# Designing a minibinder against calpain small subunit 1

Calpain small subunit 1, the target: ISEAAAQYNPEPPPPRSHFSNVEANESEEVRQFRRLFTQLAGDDMEVSATELMNILNKVVTRHPDLKTDGFGIDTCRSMVAVMDSDTTGKLGFEEFKYLWNNIKKWQCIYKQYDADRSGTIGSRELPGAFEAAGFHLNEQLYAMIVRRYSDENRNMDFDNFISCLMRLDAMFRCFKSLDRDGSGQIRVTLKEWLQLTMYS

Starting binder: SESEIDRLFREAKELYNELMRLIAEYRKDGGFTADEKRELISYFDIIFILLFILLKLLDEEGGDSEEVEEMMDEVWDQYIKVVQ

Predicted starting complex, target first:
């Protein structure tokens, strides 16, 4: 697992540092997107798990190439939880933009690796799709993923594919943030371990 | 006298028409450069978030969102074609 973490090299998430300086240096494209996000989020400038679920499901359940019953509220709560750096239980602008960029990227990969156009990804196609997303996992991890996220026929639908990749991305980013010397190893207390894995 | 929903939907349609014109223009040379892709993606992102706002407003009013959902599907299909 430490070798897999050392080889994972996704696009970095946006910095989570000082917001006051971020706004001053934004491109016009990002500024326009931020203004529209503010209109979407409303008075508190954040999107809830319920709002995210409603938005995503209106898009994904109509798309004929994506087999899905839609994202459930528990899935959307997990997406918010893994992204919510300030523990408000909602997505701010930076978190929403990062999530949206990943969903766009992973949807394209999903469609690319649905070789028989069934709307699902079979277990044989899964390693290629995950490697295209930047995850280099071993056979044991793929078996665990199939058991948790695929149906009885070993087929993974769209919402489970996104859920799995969101979880993996968050786990790898968390590990890398704790692996300050890049050794591929971290040391945590039992309490810290429980806190890191509660959303798994 | 144009409602906010009507105005936002008109804006999304105008951006989409401009996006489709740019796609057609850039494809004349066979493929998209990295700068062209980046420009096209920025149009997609603005259109998507406008459509998200429309879906929220229509839900709040109890209005029919079918037309916005159909546009969302079309925009997604075009996005996939551009980045693939």
């Amino acid at each position: 697992i430490s070798e897999a973490a050392a080889q994972y090299n996704p696009e970095p998430p946006p910095p989570r540092s000082h917001f006051s300086n971020v706004e001053a240096n934004e491109s016009e494209e990002v500024r326009q997107f931020r203004r529209l996000f503010t209109q979407l989020a409303g008075d508190d400038m954040e999107v809830s798990a319920t709002e995210l679920m409603n938005i995503l499901n209106k898009v994904v359940t109509r798309h004929p190439d994506l087999k899905t019953d839609g994202f459930g509220i528990d899935t959307c709560r997990s997406m918010v939880a893994v992204m919510d750096s300030d523990t408000t239980g909602k997505l701010g602008f930076e978190e929403f933009k990062y999530l949206w960029n990943n969903i766009k990227k992973w949807q394209c990969i999903y469609k690319q690796y649905d070789a028989d156009r069934s709307g699902t990804i079979g277990s044989r196609e899964l390693p290629g799709a995950f490697e295209a997303a930047g995850f280099h996992l071993n056979e044991q991890l793929y078996a665990m993923i199939v058991r948790r996220y695929s149906d009885e026929n070993r087929n993974m639908d769209f919402d489970n594919f996104i859920s799995c990749l969101m979880r993996l991305d968050a786990m790898f980013r968390c590990f890398k943030s704790l692996d300050r010397d890049g050794s591929g190893q971290i040391r945590v207390t039992l309490k810290e371990w429980l806190q890191l894995t509660m959303y798994s | 006298s144009e409602s906010e929903i009507d105005r936002l939907f008109r804006e999304a349609k105008e951006l989409y028409n401009e996006l489709m014109r740019l796609i057609a223009e850039y494809r004349k040379d066979g493929g998209f450069t990295a700068d062209e892709k980046r420009e096209l993606i920025s149009y997609f992102d603005i259109i998507f978030i406008l459509l998200f706002i429309l879906l929220k407003l229509l839900d709040e009013e109890g209005g029919d969102s079918e037309e916005v959902e159909e546009m969302m599907d079309e925009v997604w299909d075009q996005y996939i074609k551009v980045v693939q």

All structures here are computed, and every binding outcome is a prediction drawn from them rather than a measurement.

## The contacts around target Lys58, Arg62 and Trp100

Carrying L55M, E69D and Q84R in trial 1, the binder forms a predicted interaction that matches the starting design's, so the start remains the parent. Met55 rests against target Lys58 as leucine did. The shorter Asp69 still touches target Arg62 but gives up glutamate's salt bridges to it and Lys58, at no evident net cost. Neither residue at binder position 84 holds a steady contact.

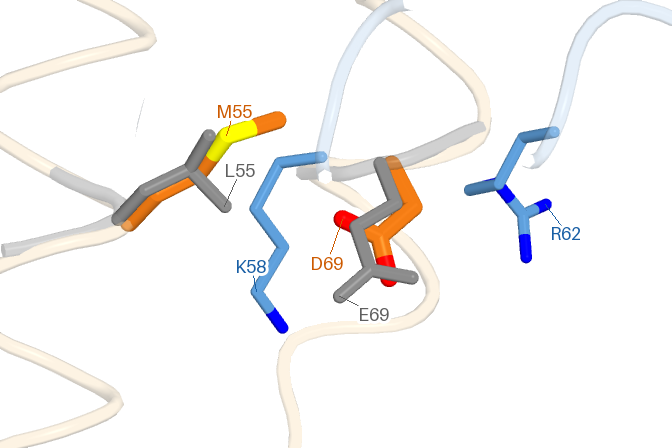
E69D and L55M beside target Lys58 and Arg62, with old side chains gray, new ones orange and target residues blue. Dashes in these pictures mark polar contacts in a single prediction; some don't hold up in repeat predictions, and the text doesn't count them.

Should the binder carry I46T and W76F, as in trial 2, its predicted affinity falls. The variant cannot be placed reliably on the target. In the parent, Ile46 on the second helix lies against target Gln32, Phe33 and Leu36, while Trp76 on the third spans target Val59, His63, Trp100, Lys104 and Gln107. Both replacements are smaller, so either may leave surface uncovered.

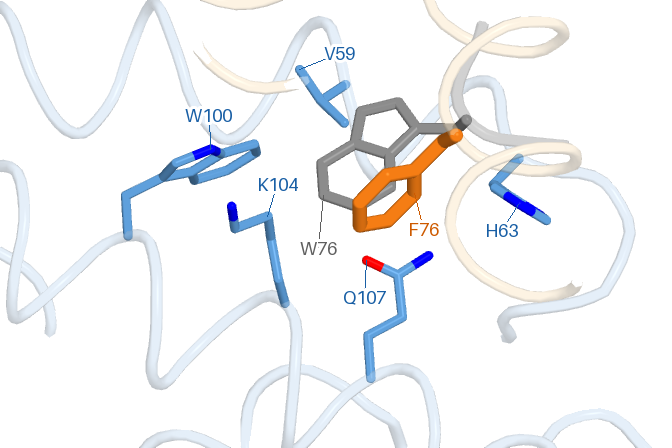
W76F with target Val59, His63, Trp100, Lys104 and Gln107.

## The second helix and the target's hydrophobic groove

In trial 3, S42P and I49M are expected to raise affinity, and the variant becomes the parent. Pro42 meets target Glu29 as serine did. Met49 keeps isoleucine's contacts with target Phe33, Leu36, Phe37 and Leu40 and also reaches Phe96. A longer, unbranched chain plausibly fits deeper into this nonpolar groove, though the proline may contribute too.

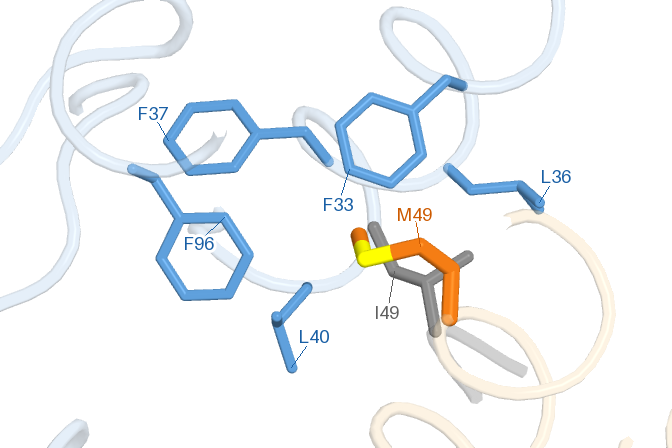
I49M among target Phe33, Leu36, Phe37, Leu40 and Phe96.

With L8N, F52M and E69D in trial 4, the modelled interaction is stronger than the parent's, and all three carry forward. Met52 retains target Leu40, Ile55 and Trp100 and trades Phe96 for Val59, perhaps settling more easily than a rigid ring. Asp69 keeps the salt bridge to target Arg62 and adds a backbone hydrogen bond with it. Binder position 8 only grazes target Gln39, before and after. Elsewhere, binder Glu11 pairs with target Arg35 and binder Trp76 bonds to the backbone of target Val59, while binder Glu4 and Glu66 lose their polar contacts. No single substitution can claim the gain.

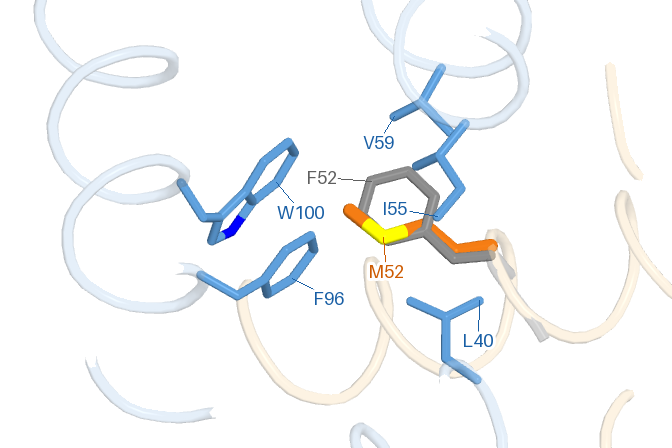
F52M among target Leu40, Ile55, Val59, Phe96 and Trp100.

If the binder takes I46Y and D59E in trial 5, its predicted affinity holds steady, and the parent is kept. Tyr46 preserves isoleucine's contacts, extends to target Phe19 and Glu29, and hydrogen-bonds to the Glu29 backbone. Binder Glu59 pairs with target Lys58 as aspartate did. There appears to be room for a ring at position 46, but the added contacts bring no net benefit.

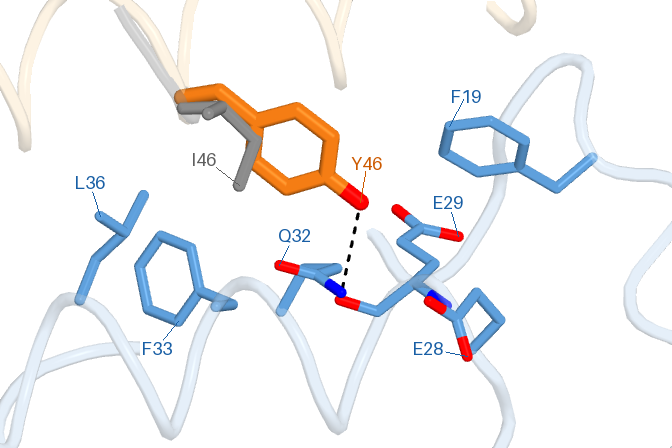
I46Y with target Phe19, Glu28, Glu29, Gln32, Phe33 and Leu36.

M49V and L50V, in trial 6, are expected to lower affinity sharply. Val49 still touches target Phe33 and Leu36 but falls short of Phe37 and Phe96, while Val50 keeps leucine's contact with Leu36. Binder Asp69 also loses its polar bonds to target Arg62. An underfilled groove is a likely cause, and valine's poor fit to helices may add to it.

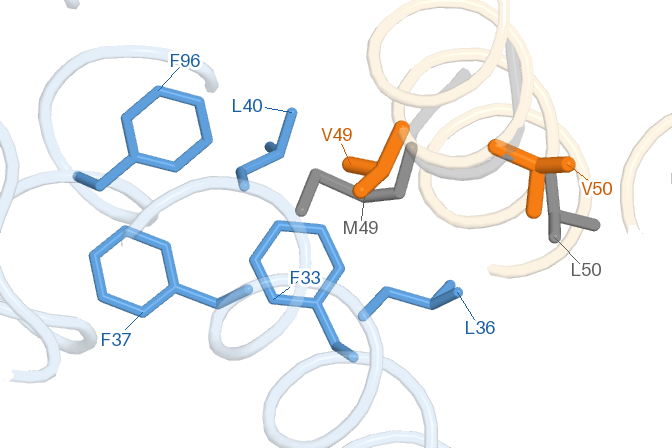
M49V and L50V with target Phe33, Leu36, Phe37, Leu40 and Phe96.

Carrying L50F and M52Q in trial 7, the binder forms a far weaker predicted interaction than the parent. Phe50 touches target Leu36, as leucine did. Gln52 stays against target Leu40 and Ile55 and bonds to the Ile55 backbone, but loses Val59 and Trp100. Glutamine is about as long as methionine, so its polar tip may be what suits this site poorly, although the ring at 50 could share the blame.

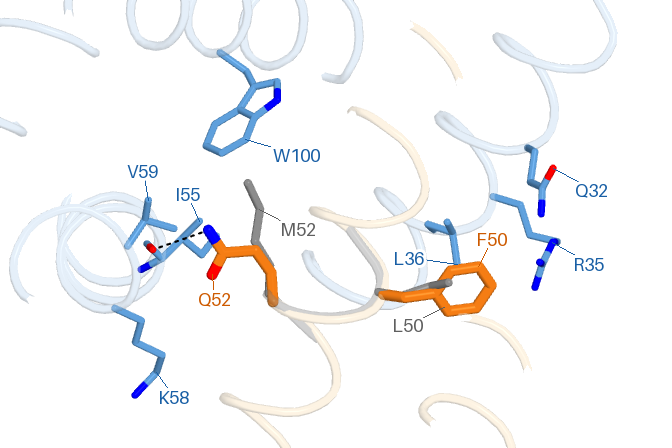
M52Q and L50F with target Gln32, Arg35, Leu36, Ile55, Lys58, Val59 and Trp100.

## The groove and its charged borders

Should the binder carry E11M, D45S and Y79F, as in trial 8, its predicted affinity drops steeply. No dependable bound arrangement emerges. In the parent, Glu11 pairs with target Arg35, and Asp45 touches target Phe33, hydrogen-bonds to Trp100 and pairs with Lys104. Tyr79 lies against target Lys104 and Cys108. Removing acids that face basic residues plausibly matters more than removing tyrosine's hydroxyl.

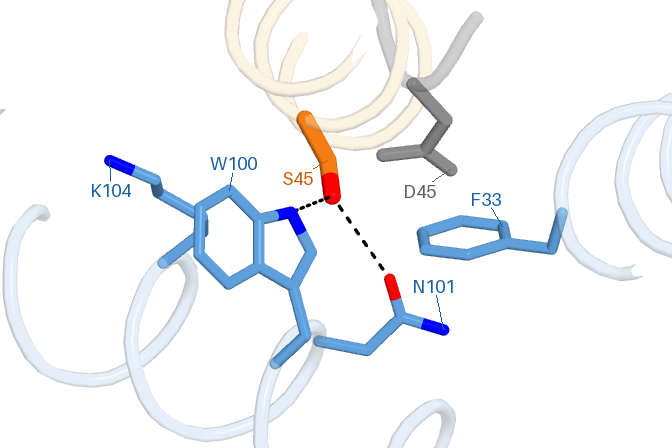
D45S with target Phe33, Trp100, Asn101 and Lys104.

In trial 9, M52L, D73S and Y79V are expected to lower affinity greatly. Leu52 holds target Leu40, Ile55 and Val59 but misses Trp100. Ser73 cannot replace aspartate's salt bridge to target Arg62, and Val79 only brushes target Gln107 and Cys108, leaving Lys104 behind. Each side chain is shorter than the one it replaces, and the losses may add up.

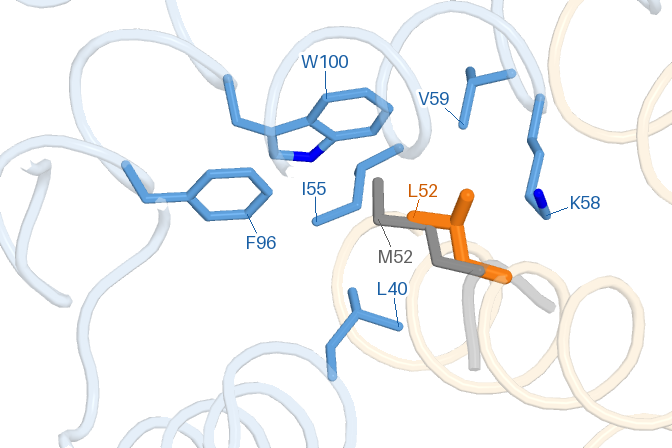
M52L with target Leu40, Ile55, Lys58, Val59, Phe96 and Trp100.

With L55F and K56Y in trial 10, the computed interaction is weaker than the parent's. Phe55 leans on target Lys58 as leucine did. Tyr56 finds no lasting partner, whereas lysine donated a hydrogen bond to the backbone of target Leu40. Binder Trp76 also slips off target Lys104, so the bulky rings may disturb the fit beyond their own sites.

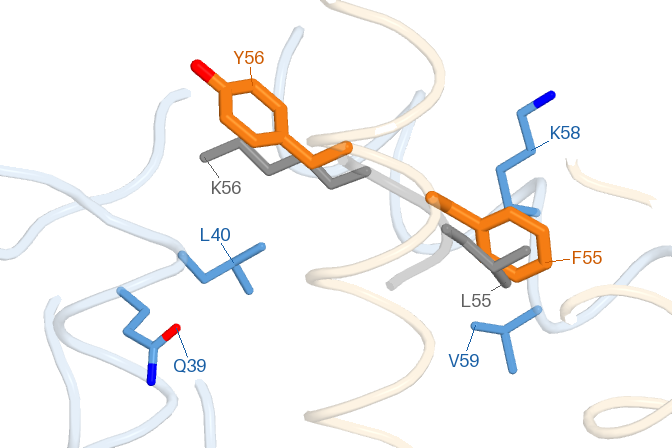
K56Y and L55F with target Gln39, Leu40, Lys58 and Val59.

If the binder takes I53V and D69E in trial 11, its predicted affinity is about unchanged, and the parent stays. Val53 covers the same target residues as isoleucine: Leu36, Gln39 and Leu40. Glu69 keeps the salt bridge to target Arg62 without the backbone bond. Binder Lys56 now rests against target Leu40 instead of hydrogen-bonding to it, so that bond alone seems unlikely to explain trial 10.

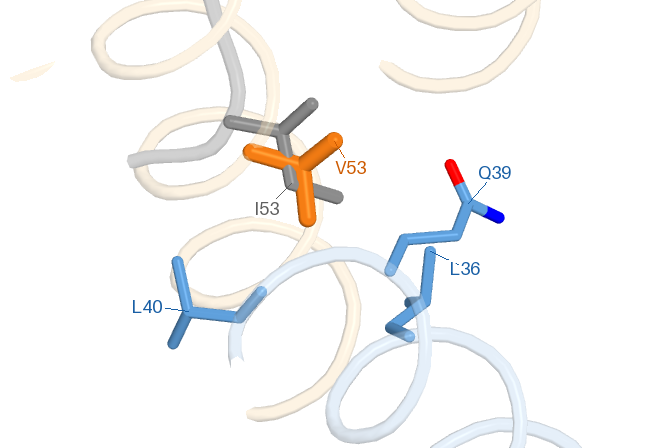
I53V with target Leu36, Gln39 and Leu40.

N8F, I46A and D69V, in trial 12, are expected to lower affinity. Phe8 makes fuller contact with target Gln39, but Ala46 loses target Phe33 and scarcely reaches Gln32 and Leu36. Val69 touches target Arg62 without a charge to pair with it, and binder Asp73 loses its bridge there too. Together with trials 2 and 5, this suggests that position 46 accepts extra bulk more readily than a smaller side chain.

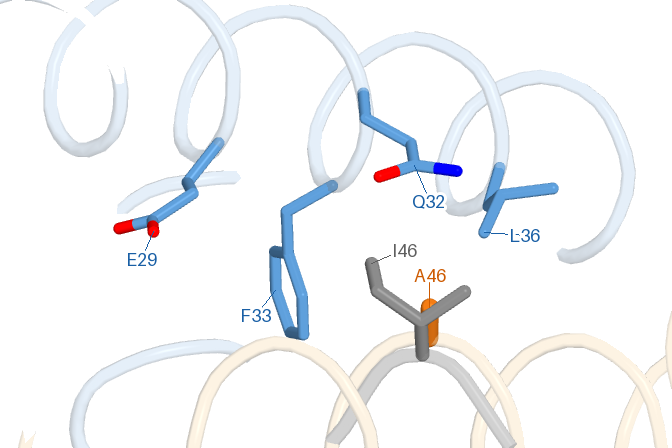
I46A with target Glu29, Gln32, Phe33 and Leu36.

Carrying I53Q and W76Y in trial 13, the binder forms a much weaker modelled interaction. Gln53 keeps only target Gln39, abandoning the nonpolar Leu36 and Leu40. Tyr76 touches target His63 and hydrogen-bonds to Gln107, but loses Trp100, Lys104 and the bond to the Val59 backbone. As in trial 2, a single ring may be unable to replace tryptophan's broad face and NH donor, though neither trial tests this alone.

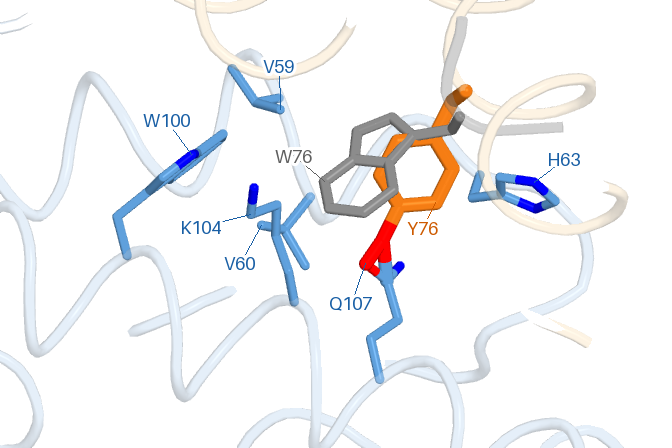
W76Y with target Val59, Val60, His63, Trp100, Lys104 and Gln107.

Should the binder carry D45Y, M49F and D73L, as in trial 14, its predicted affinity falls a long way. The modelled placement is too uncertain to show new contacts. The substitutions remove the acids that paired with target Lys104 and Arg62, and put a rigid ring where methionine reached target Phe37 and Phe96. Lost charge pairing and crowding are both plausible.

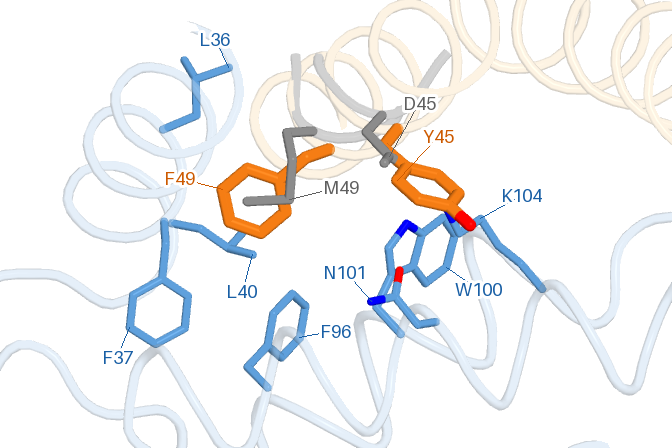
M49F and D45Y, laid onto the parent's pose, with target Leu36, Phe37, Leu40, Phe96, Trp100, Asn101 and Lys104.

In trial 15, I53M and K56Q are expected to lower affinity. Met53 retains target Leu36 and Gln39 but loses Leu40. Gln56 touches target Lys58 in place of lysine's bond to the Leu40 backbone, and binder Met52 leaves Leu40 as well. Uncovering that leucine may be the cost, which would fit position 53 tolerating valine, since valine keeps the contact.

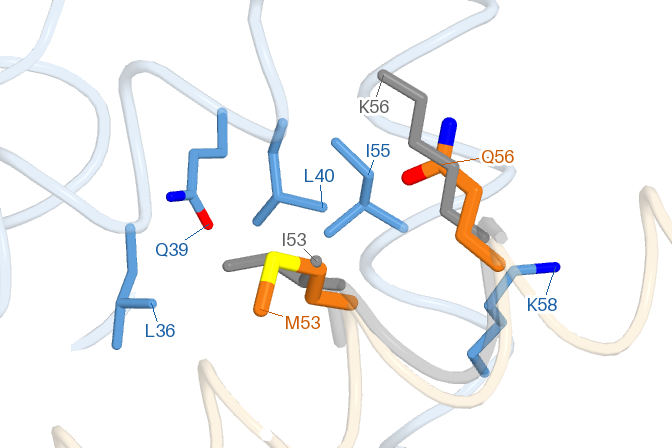
I53M and K56Q with target Leu36, Gln39, Leu40, Ile55 and Lys58.

## The third helix and the margins of the site

With M72T and I80N in trial 16, the predicted interaction is stronger than the parent's, and both carry forward. Thr72 stays on target Val59 and releases Arg62. Asn80 exchanges isoleucine's contact with target Lys111 for a hydrogen bond to Gln107 and contact with Cys108. Binder Asp77 now pairs with target Lys111, while binder Asp73 loses its bridge to target Arg62. This polar margin may prefer polar partners, though the two substitutions are not separated.

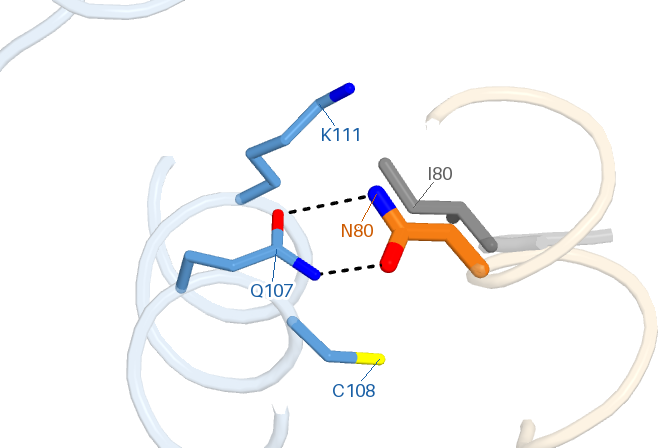
I80N with target Gln107, Cys108 and Lys111.

If the binder takes M52L, D59F and D77Y in trial 17, its predicted affinity falls sharply. Leu52 keeps target Ile55, Val59 and Trp100 but loses Leu40 and Phe96, which methionine reaches in this parent. Binder Phe59 touches target Lys58 with no salt bridge. Tyr77 holds no steady contact, forfeiting aspartate's bonds to target His63 and Lys111. Leucine again covers less of the groove, but the missing acids could matter as much.

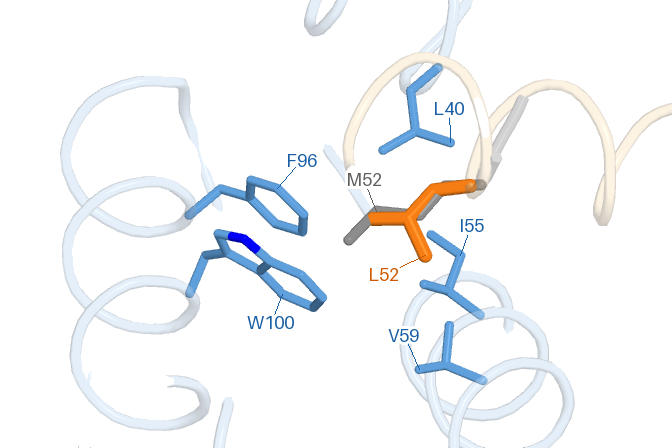
M52L with target Leu40, Ile55, Val59, Phe96 and Trp100.

N8E and R38P, in trial 18, are expected to leave affinity intact, so the parent is retained. Glu8 hydrogen-bonds to target Gln39, which asparagine only skimmed, and binder position 38 has no steady contact either way. A peripheral hydrogen bond competes with water, which may explain its lack of effect.

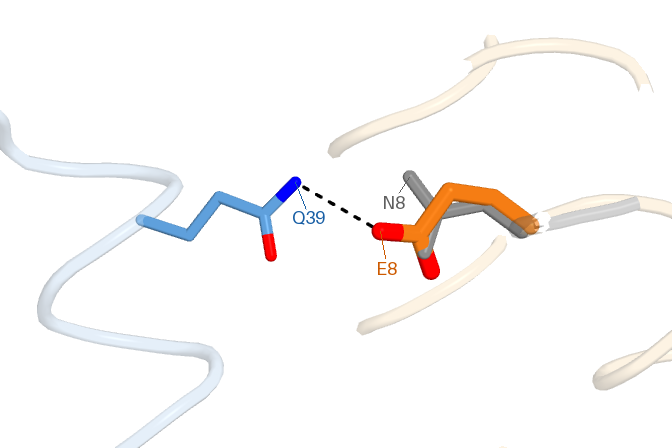
N8E beside target Gln39.

## What the target wants

The best design comes from trial 16 and carries L8N, S42P, I49M, F52M, E69D, M72T and I80N. Its modelled interface is confident, and it is predicted to bind far better than the start.

Final binder: SESEIDRNFREAKELYNELMRLIAEYRKDGGFTADEKRELIPYFDIIFMLLMILLKLLDEEGGDSEEVDEMTDEVWDQYNKVVQ

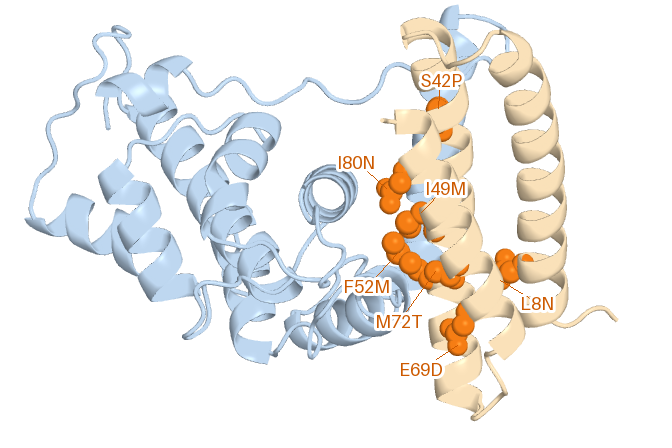
The final complex, with the target pale blue, the binder pale orange and side chains that differ from the start as orange spheres.

The predictions favor a nonpolar core on the binder's second helix, with the caveat that every trial changes several residues. Methionines at 49 and 52 reach into the groove lined by target Phe33, Leu36, Phe37, Leu40, Ile55, Val59, Phe96 and Trp100. Binder position 46 suits isoleucine or tyrosine, and 53 suits isoleucine or valine. On the third helix, the favored choices are Trp76, spanning target His63, Trp100, Lys104 and Gln107, and Tyr79 against target Lys104.

Around this core, the models favor acids facing basic residues: binder Glu11 with target Arg35, binder Asp45 with target Lys104, an acid at 59 with target Lys58, an acid at 69 with target Arg62, and binder Asp77 with target Lys111. They also favor keeping binder Lys56 beside target Leu40, and the binder's Thr72 and Asn80 together.

The predictions argue against shrinking binder positions 46, 49 or 76, putting glutamine at 52 or 53, using leucine at 52, and swapping the bordering acids for uncharged residues. Extra contacts at the margins do not by themselves raise predicted affinity.